Reading the interface between a minibinder and a four helix bundle

The starting design is a helical minibinder of 73 residues, set against a bacterial four helix bundle protein. Nothing here has been tested at the bench: the structures and all effects on binding are a model's predictions.

Target sequence: MRKYDLEERLIDFSVAIINLVDVLPNTKASNHLGGQILRSGTSPALNYGEAQSSESKKDFIHKFKVILKELRETLVCIKILKKSKIVLESELADFLHKESNELISIFVKSIETAQRNNN

Starting design: MKESTKKEFIKLLRDLKASNLSDDEKIKKLEAMANKYSNDASVEIKAYGAILGLYAGVASAQFDKVIESIKND

The binder's third helix lies along the target, with Ile45 and Tyr48 against target Phe60, and Tyr55 against target Lys109, Ser110 and Thr113. Its fourth helix meets the target's N-terminal stretch, while Glu31 on its second helix forms a salt bridge with target Arg116. Both chains have a Tyr48, so watch which is meant. Each step is compared with the working design, the best one so far.

What happens with E44Q, which removes a negative charge from the binder's third helix?

Result: Computed binding goes up, and the change is kept. The glutamine rests against target Lys57 as the glutamate did, and binder Val58 picks up a contact with target Leu6. These small differences do not clearly explain the gain.

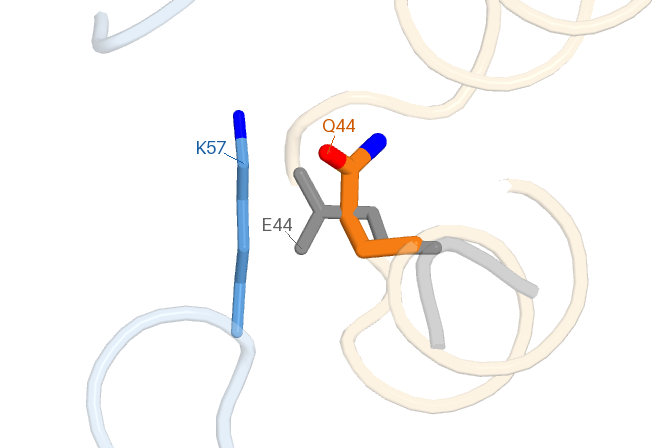
E44Q beside target Lys57, with the old side chain in gray, the new one in orange and the target's residues in blue. Only one of the repeated predictions is pictured each time, with dashes for its possible hydrogen bonds; the discussion ignores those that don't recur across predictions.

How does Y55T, an aromatic ring exchanged for a short side chain on the third helix, affect the complex?

Result: It is predicted to destabilize the complex greatly, so Tyr55 stays. The tyrosine lies across target Lys109, Ser110 and Thr113 and hydrogen bonds to Thr113. With threonine, the model cannot place the binder reliably. Threonine also has a hydroxyl, but probably lacks the reach and surface to cover this patch.

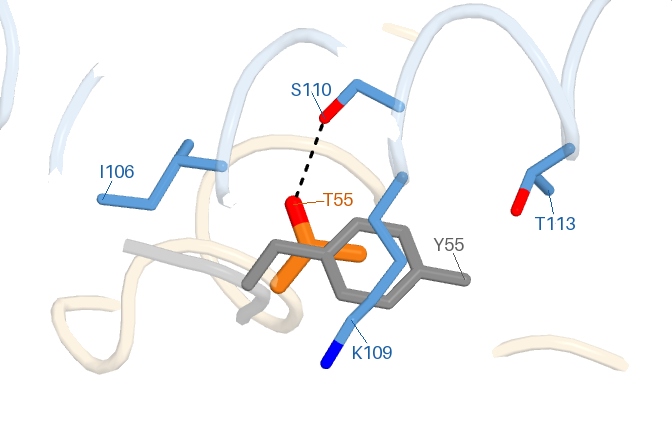
Y55T with target Ile106, Lys109, Ser110 and Thr113.

What about I45Y+Y55D, which puts a ring at one position of the third helix and an acid at another?

Result: By the model, this design is far less likely to bind, and neither change is kept. Binder Ile45 had touched target Ser54, Glu55, Ser56 and Phe60, but the variant has no dependable arrangement to compare. Losing the binder's Tyr55 could be enough, given the previous step, so I45Y cannot be judged separately.

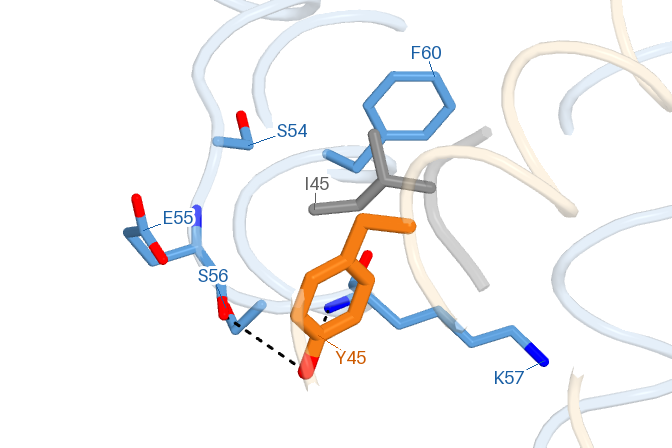
I45Y with target Ser54, Glu55, Ser56, Lys57 and Phe60.

What does M33F do, replacing a flexible hydrophobic side chain on the second helix with a rigid one?

Result: Computed binding is about the same, and Met33 stays. Neither side chain makes lasting contact with the target, which probably explains the indifference.

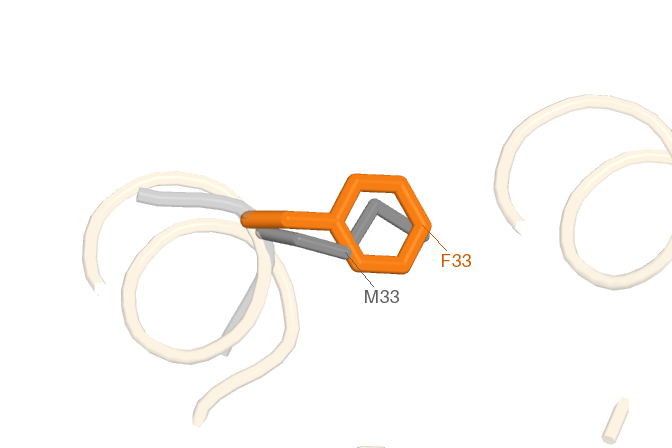
M33F, with no target residue near enough to be drawn.

And V58T, which trades a methyl group for a hydroxyl on the fourth helix?

Result: The model sees little difference, so the working design keeps Val58. Valine touches target Tyr4, Asp5 and Leu6, whereas threonine touches only Asp5. The lost contacts seem to count for little.

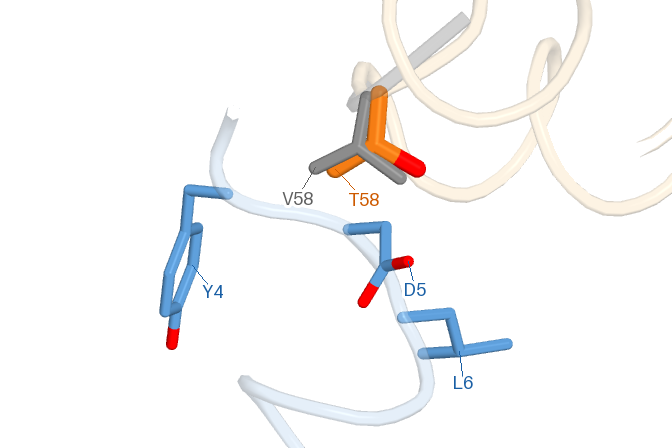
V58T with target Tyr4, Asp5 and Leu6.

What follows from G49L, which puts a bulky side chain where the third helix had none?

Result: The change is predicted to stabilize the complex and joins the working design. Glycine only grazed target Phe60, while leucine settles against target Tyr48, Gln52 and Phe60. It plausibly fills a gap beside the aromatic rings, and leucine also favors a helix more than glycine does. The gain comes despite losses elsewhere, including the hydrogen bond from binder Tyr48 to target Asn117 and the contact of binder Leu52 with target Phe107.

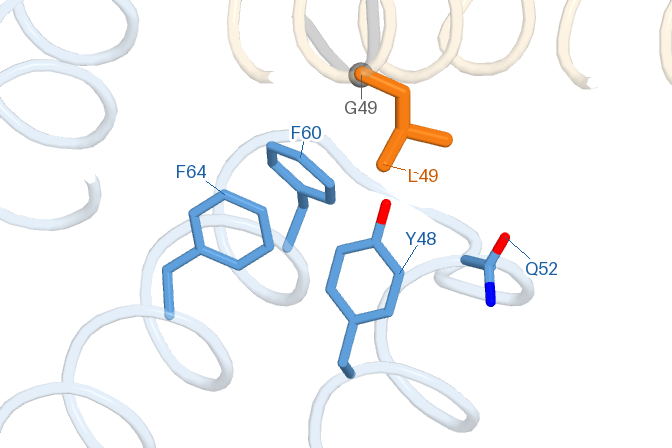
G49L with target Tyr48, Gln52, Phe60 and Phe64.

With that leucine in place, what does Q44E do by restoring the original glutamate?

Result: Computed binding holds about level, and Gln44 is retained. Either residue now only brushes target Lys57, which may be why the choice no longer matters. Binder Tyr48 gains a hydrogen bond to target Lys57 and loses contact with target Thr113.

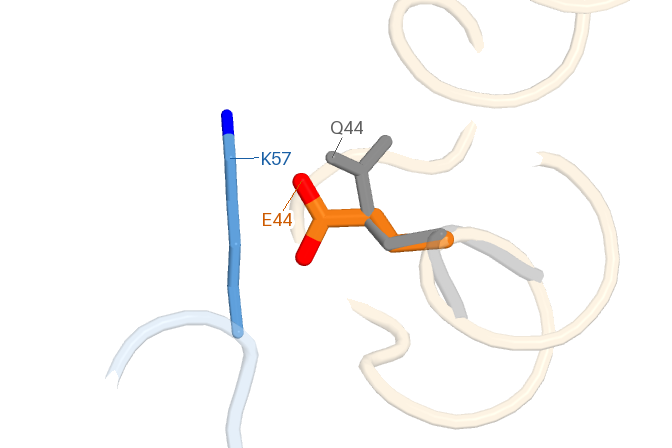
Q44E beside target Lys57.

How does the design respond to Y48F, which takes the hydroxyl off the binder's Tyr48?

Result: It is less likely to bind, by the model, and the tyrosine stays. Phenylalanine still meets target Lys57, Phe60 and Ala114 but leaves Thr113, and binder Ala61 parts from target Tyr4. The Thr113 contact vanished without cost in the previous step, so it is a weak explanation. The hydroxyl may suit its polar surroundings, since this tyrosine hydrogen bonds to target Lys57 or Asn117 in several related designs.

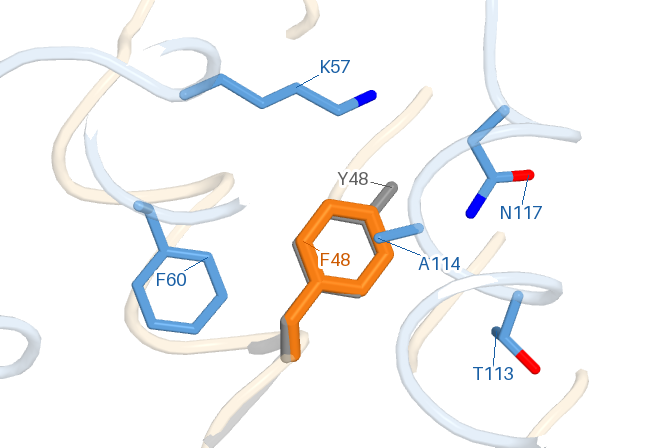
Y48F with target Lys57, Phe60, Thr113, Ala114 and Asn117.

What comes of I45S, a small polar residue in place of a branched hydrophobic one on the third helix?

Result: Computed binding goes down sharply, and the change is dropped. Isoleucine spans target Ser54, Ser56 and Phe60, while serine reaches only Phe60. Farther along, the backbone hydrogen bond between binder Ala56 and target Arg9 disappears. The isoleucine's bulk probably helps seat the whole helix.

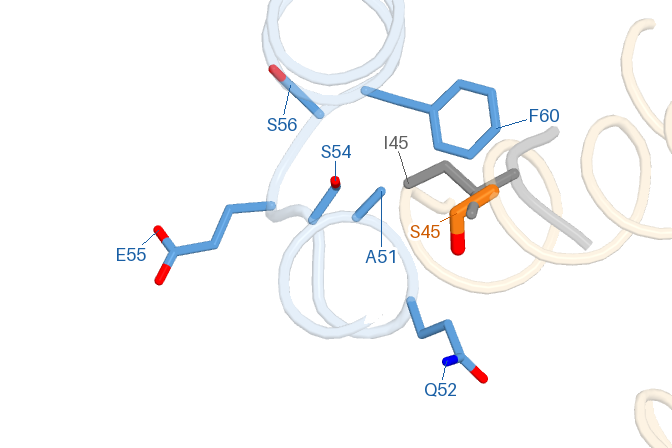
I45S with target Ala51, Gln52, Ser54, Glu55, Ser56 and Phe60.

What about S38T, which adds a methyl group in a binder loop?

Result: The predicted stability of the complex is essentially unchanged, and Ser38 remains. Neither residue engages the target consistently. Elsewhere, binder Tyr48 gains a hydrogen bond to target Lys57 and binder Ile45 slips off target Ser56.

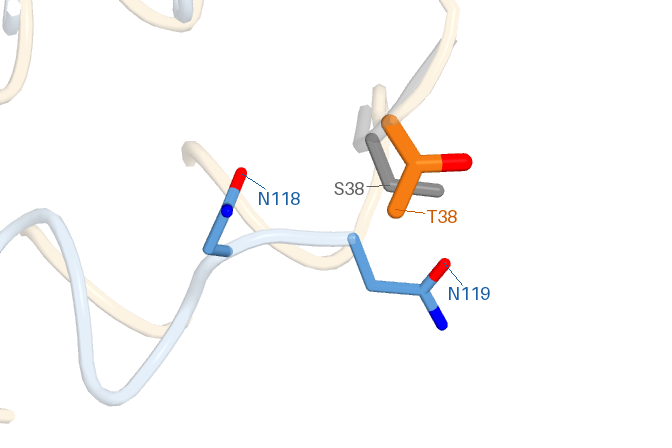
S38T with target Asn118 and Asn119.

What does A41S+L52A do, adding a hydroxyl at one site on the third helix and shortening a side chain at another?

Result: By the model, the design is more likely to bind, and both changes are carried forward. Binder Ala41 only skimmed target Glu55 and Ser56, whereas serine hydrogen bonds to the Glu55 backbone and rests on Ser56. Binder Leu52 had pressed against target Leu6, Tyr48 and Phe64, while alanine makes only glancing contacts. The new bond may secure the helix to the target's loop, or the smaller residue may ease crowding near binder Leu49. Neither change is tried alone, so the credit cannot be assigned.

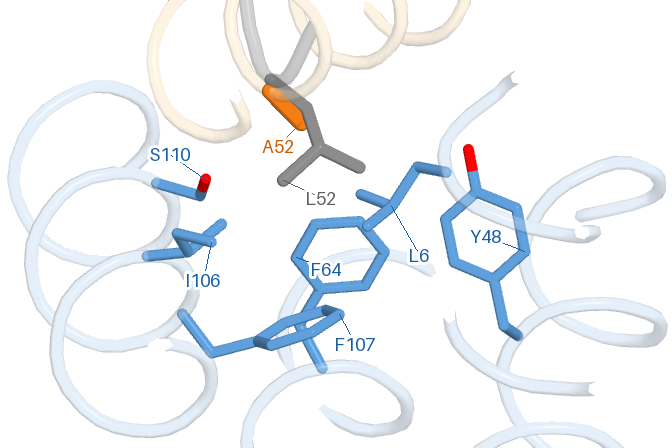
L52A with target Leu6, Tyr48, Phe64, Ile106, Phe107 and Ser110.

How does A56V, a larger and branched residue late in the third helix, play out?

Result: A large destabilization is predicted, so Ala56 stays. Alanine touches target Ile106, and its backbone hydrogen bonds to target Arg9. Valine keeps Ile106 and reaches target Leu6, but the hydrogen bond is lost, as is the contact between binder Val58 and that leucine. The added bulk probably holds the backbone away from the arginine.

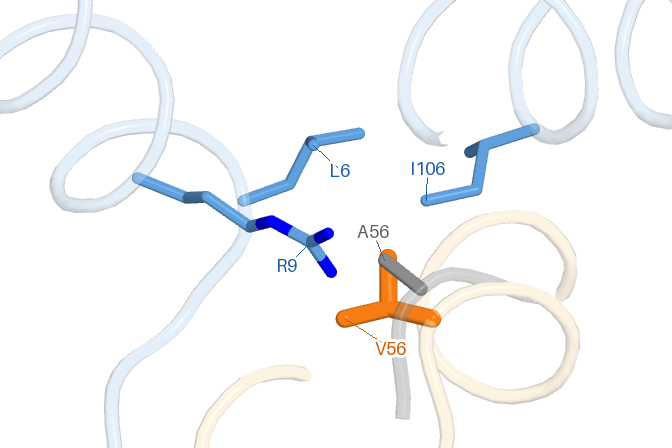
A56V with target Leu6, Arg9 and Ile106.

What happens with I45S+Y55W, which shrinks one side chain of the third helix and enlarges another?

Result: Computed binding goes down a long way, and the pair is set aside. Tryptophan keeps the tyrosine's contacts with target Lys109 and Ser110 and a hydrogen bond to Thr113. Serine, however, gives up the isoleucine's hold on target Ser54, Ser56 and Phe60 for faint contacts. I45S is the likelier cause, having done badly alone, and the tryptophan's own effect is unknown.

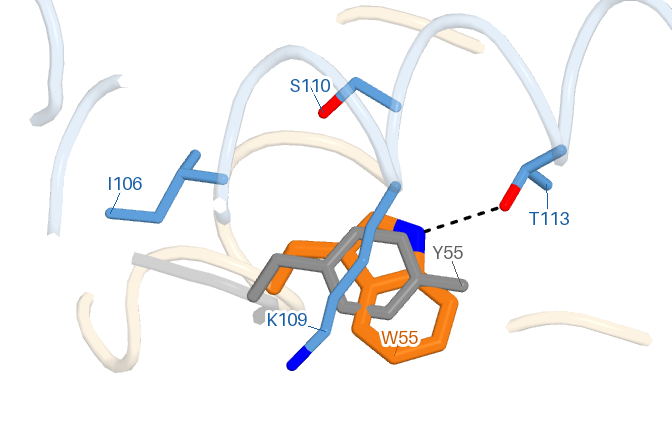
Y55W with target Ile106, Lys109, Ser110 and Thr113.

What is the effect of I27S, which makes a position on the second helix small and polar?

Result: The design is about as likely to bind as before, by the model, and Ile27 is retained. Isoleucine hardly reaches target Arg116 and serine has no regular partner, so the position appears peripheral. Binder Glu31 loses its hydrogen bond to target Asn117 at no evident cost.

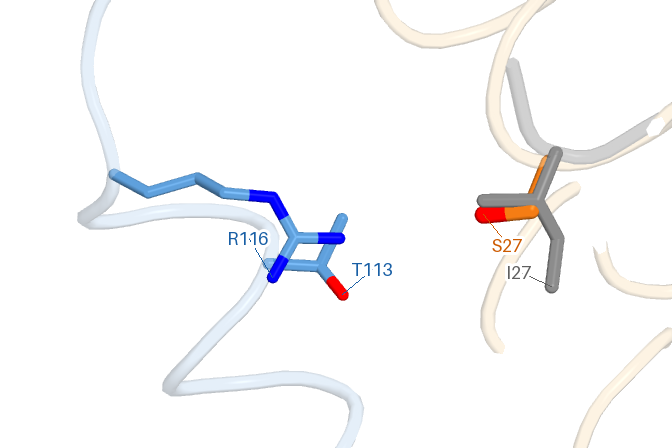
I27S with target Thr113 and Arg116.

And V43A, which trims a side chain early in the third helix?

Result: Computed binding scarcely moves, and Val43 stays. Neither residue sits steadily against the target. Binder Asn35 gains a contact with target Asn118, while the hydrogen bonds from binder Glu31 to target Asn117 and from binder Ser41 to target Glu55 drop out. That cautions against crediting the serine's bond for the earlier gain.

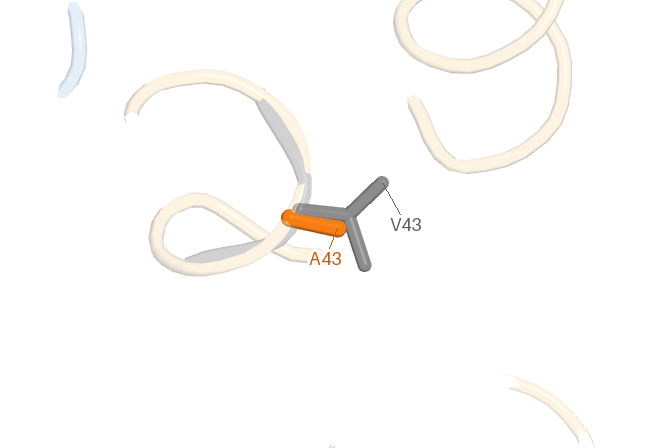
V43A, with no target residue close enough to be shown.

What does L49M+A56V do, pairing a flexible methionine with a branched valine on the third helix?

Result: The pair is predicted to destabilize the complex severely and is not kept. Methionine covers target Tyr48, Gln52 and Phe60 as leucine did, and adds Ala51. Valine again reaches target Leu6 and loses the backbone bond to target Arg9. A56V alone caused a large drop, so it probably accounts for this one, leaving methionine unjudged.

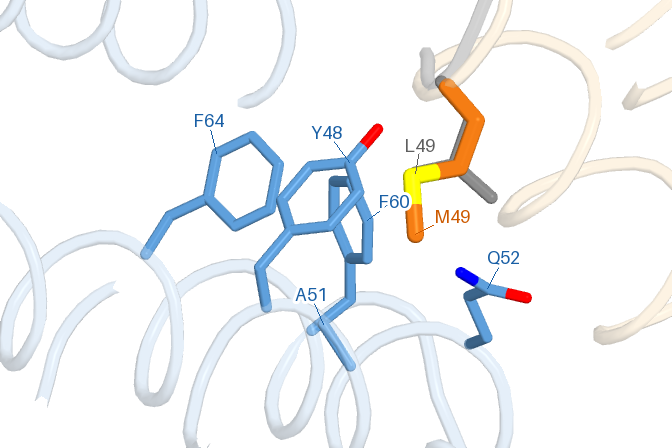
L49M with target Tyr48, Ala51, Gln52, Phe60 and Phe64.

The best design overall carries A41S+E44Q+G49L+L52A. Its computed binding is far above that of the start, and its interface is predicted with confidence.

Final design: MKESTKKEFIKLLRDLKASNLSDDEKIKKLEAMANKYSNDSSVQIKAYLAIAGLYAGVASAQFDKVIESIKND

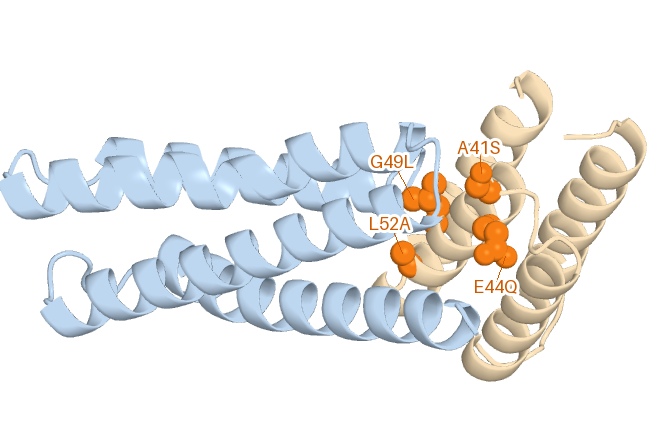
The whole final complex, with the target in pale blue, the binder in pale orange and the side chains that differ from the start as orange spheres.

What, then, does this target want from a binder? The predictions favor hydrophobic cover around target Phe60, supplied by binder Ile45, Leu49 and Tyr48 with its hydroxyl intact. They favor tyrosine at binder position 55, reaching target Thr113, and a small alanine at 56, whose backbone can meet target Arg9. Serine at binder position 41 and alanine at 52 are favored as a pair, while glutamine at 44 shows an advantage only before the leucine arrives at 49.

Around this center, binder Glu31 pairs with target Arg116, binder Lys65 pairs with target Asp5 and Glu7, and binder Gln62 hydrogen bonds to target Tyr48 and the Leu6 backbone, though no step changes these residues. The changes tried at binder positions 27, 33, 38, 43 and 58 make little predicted difference. What the predictions advise against in the binder is serine at 45, phenylalanine at 48, a short polar residue at 55 and the extra bulk of valine at 56.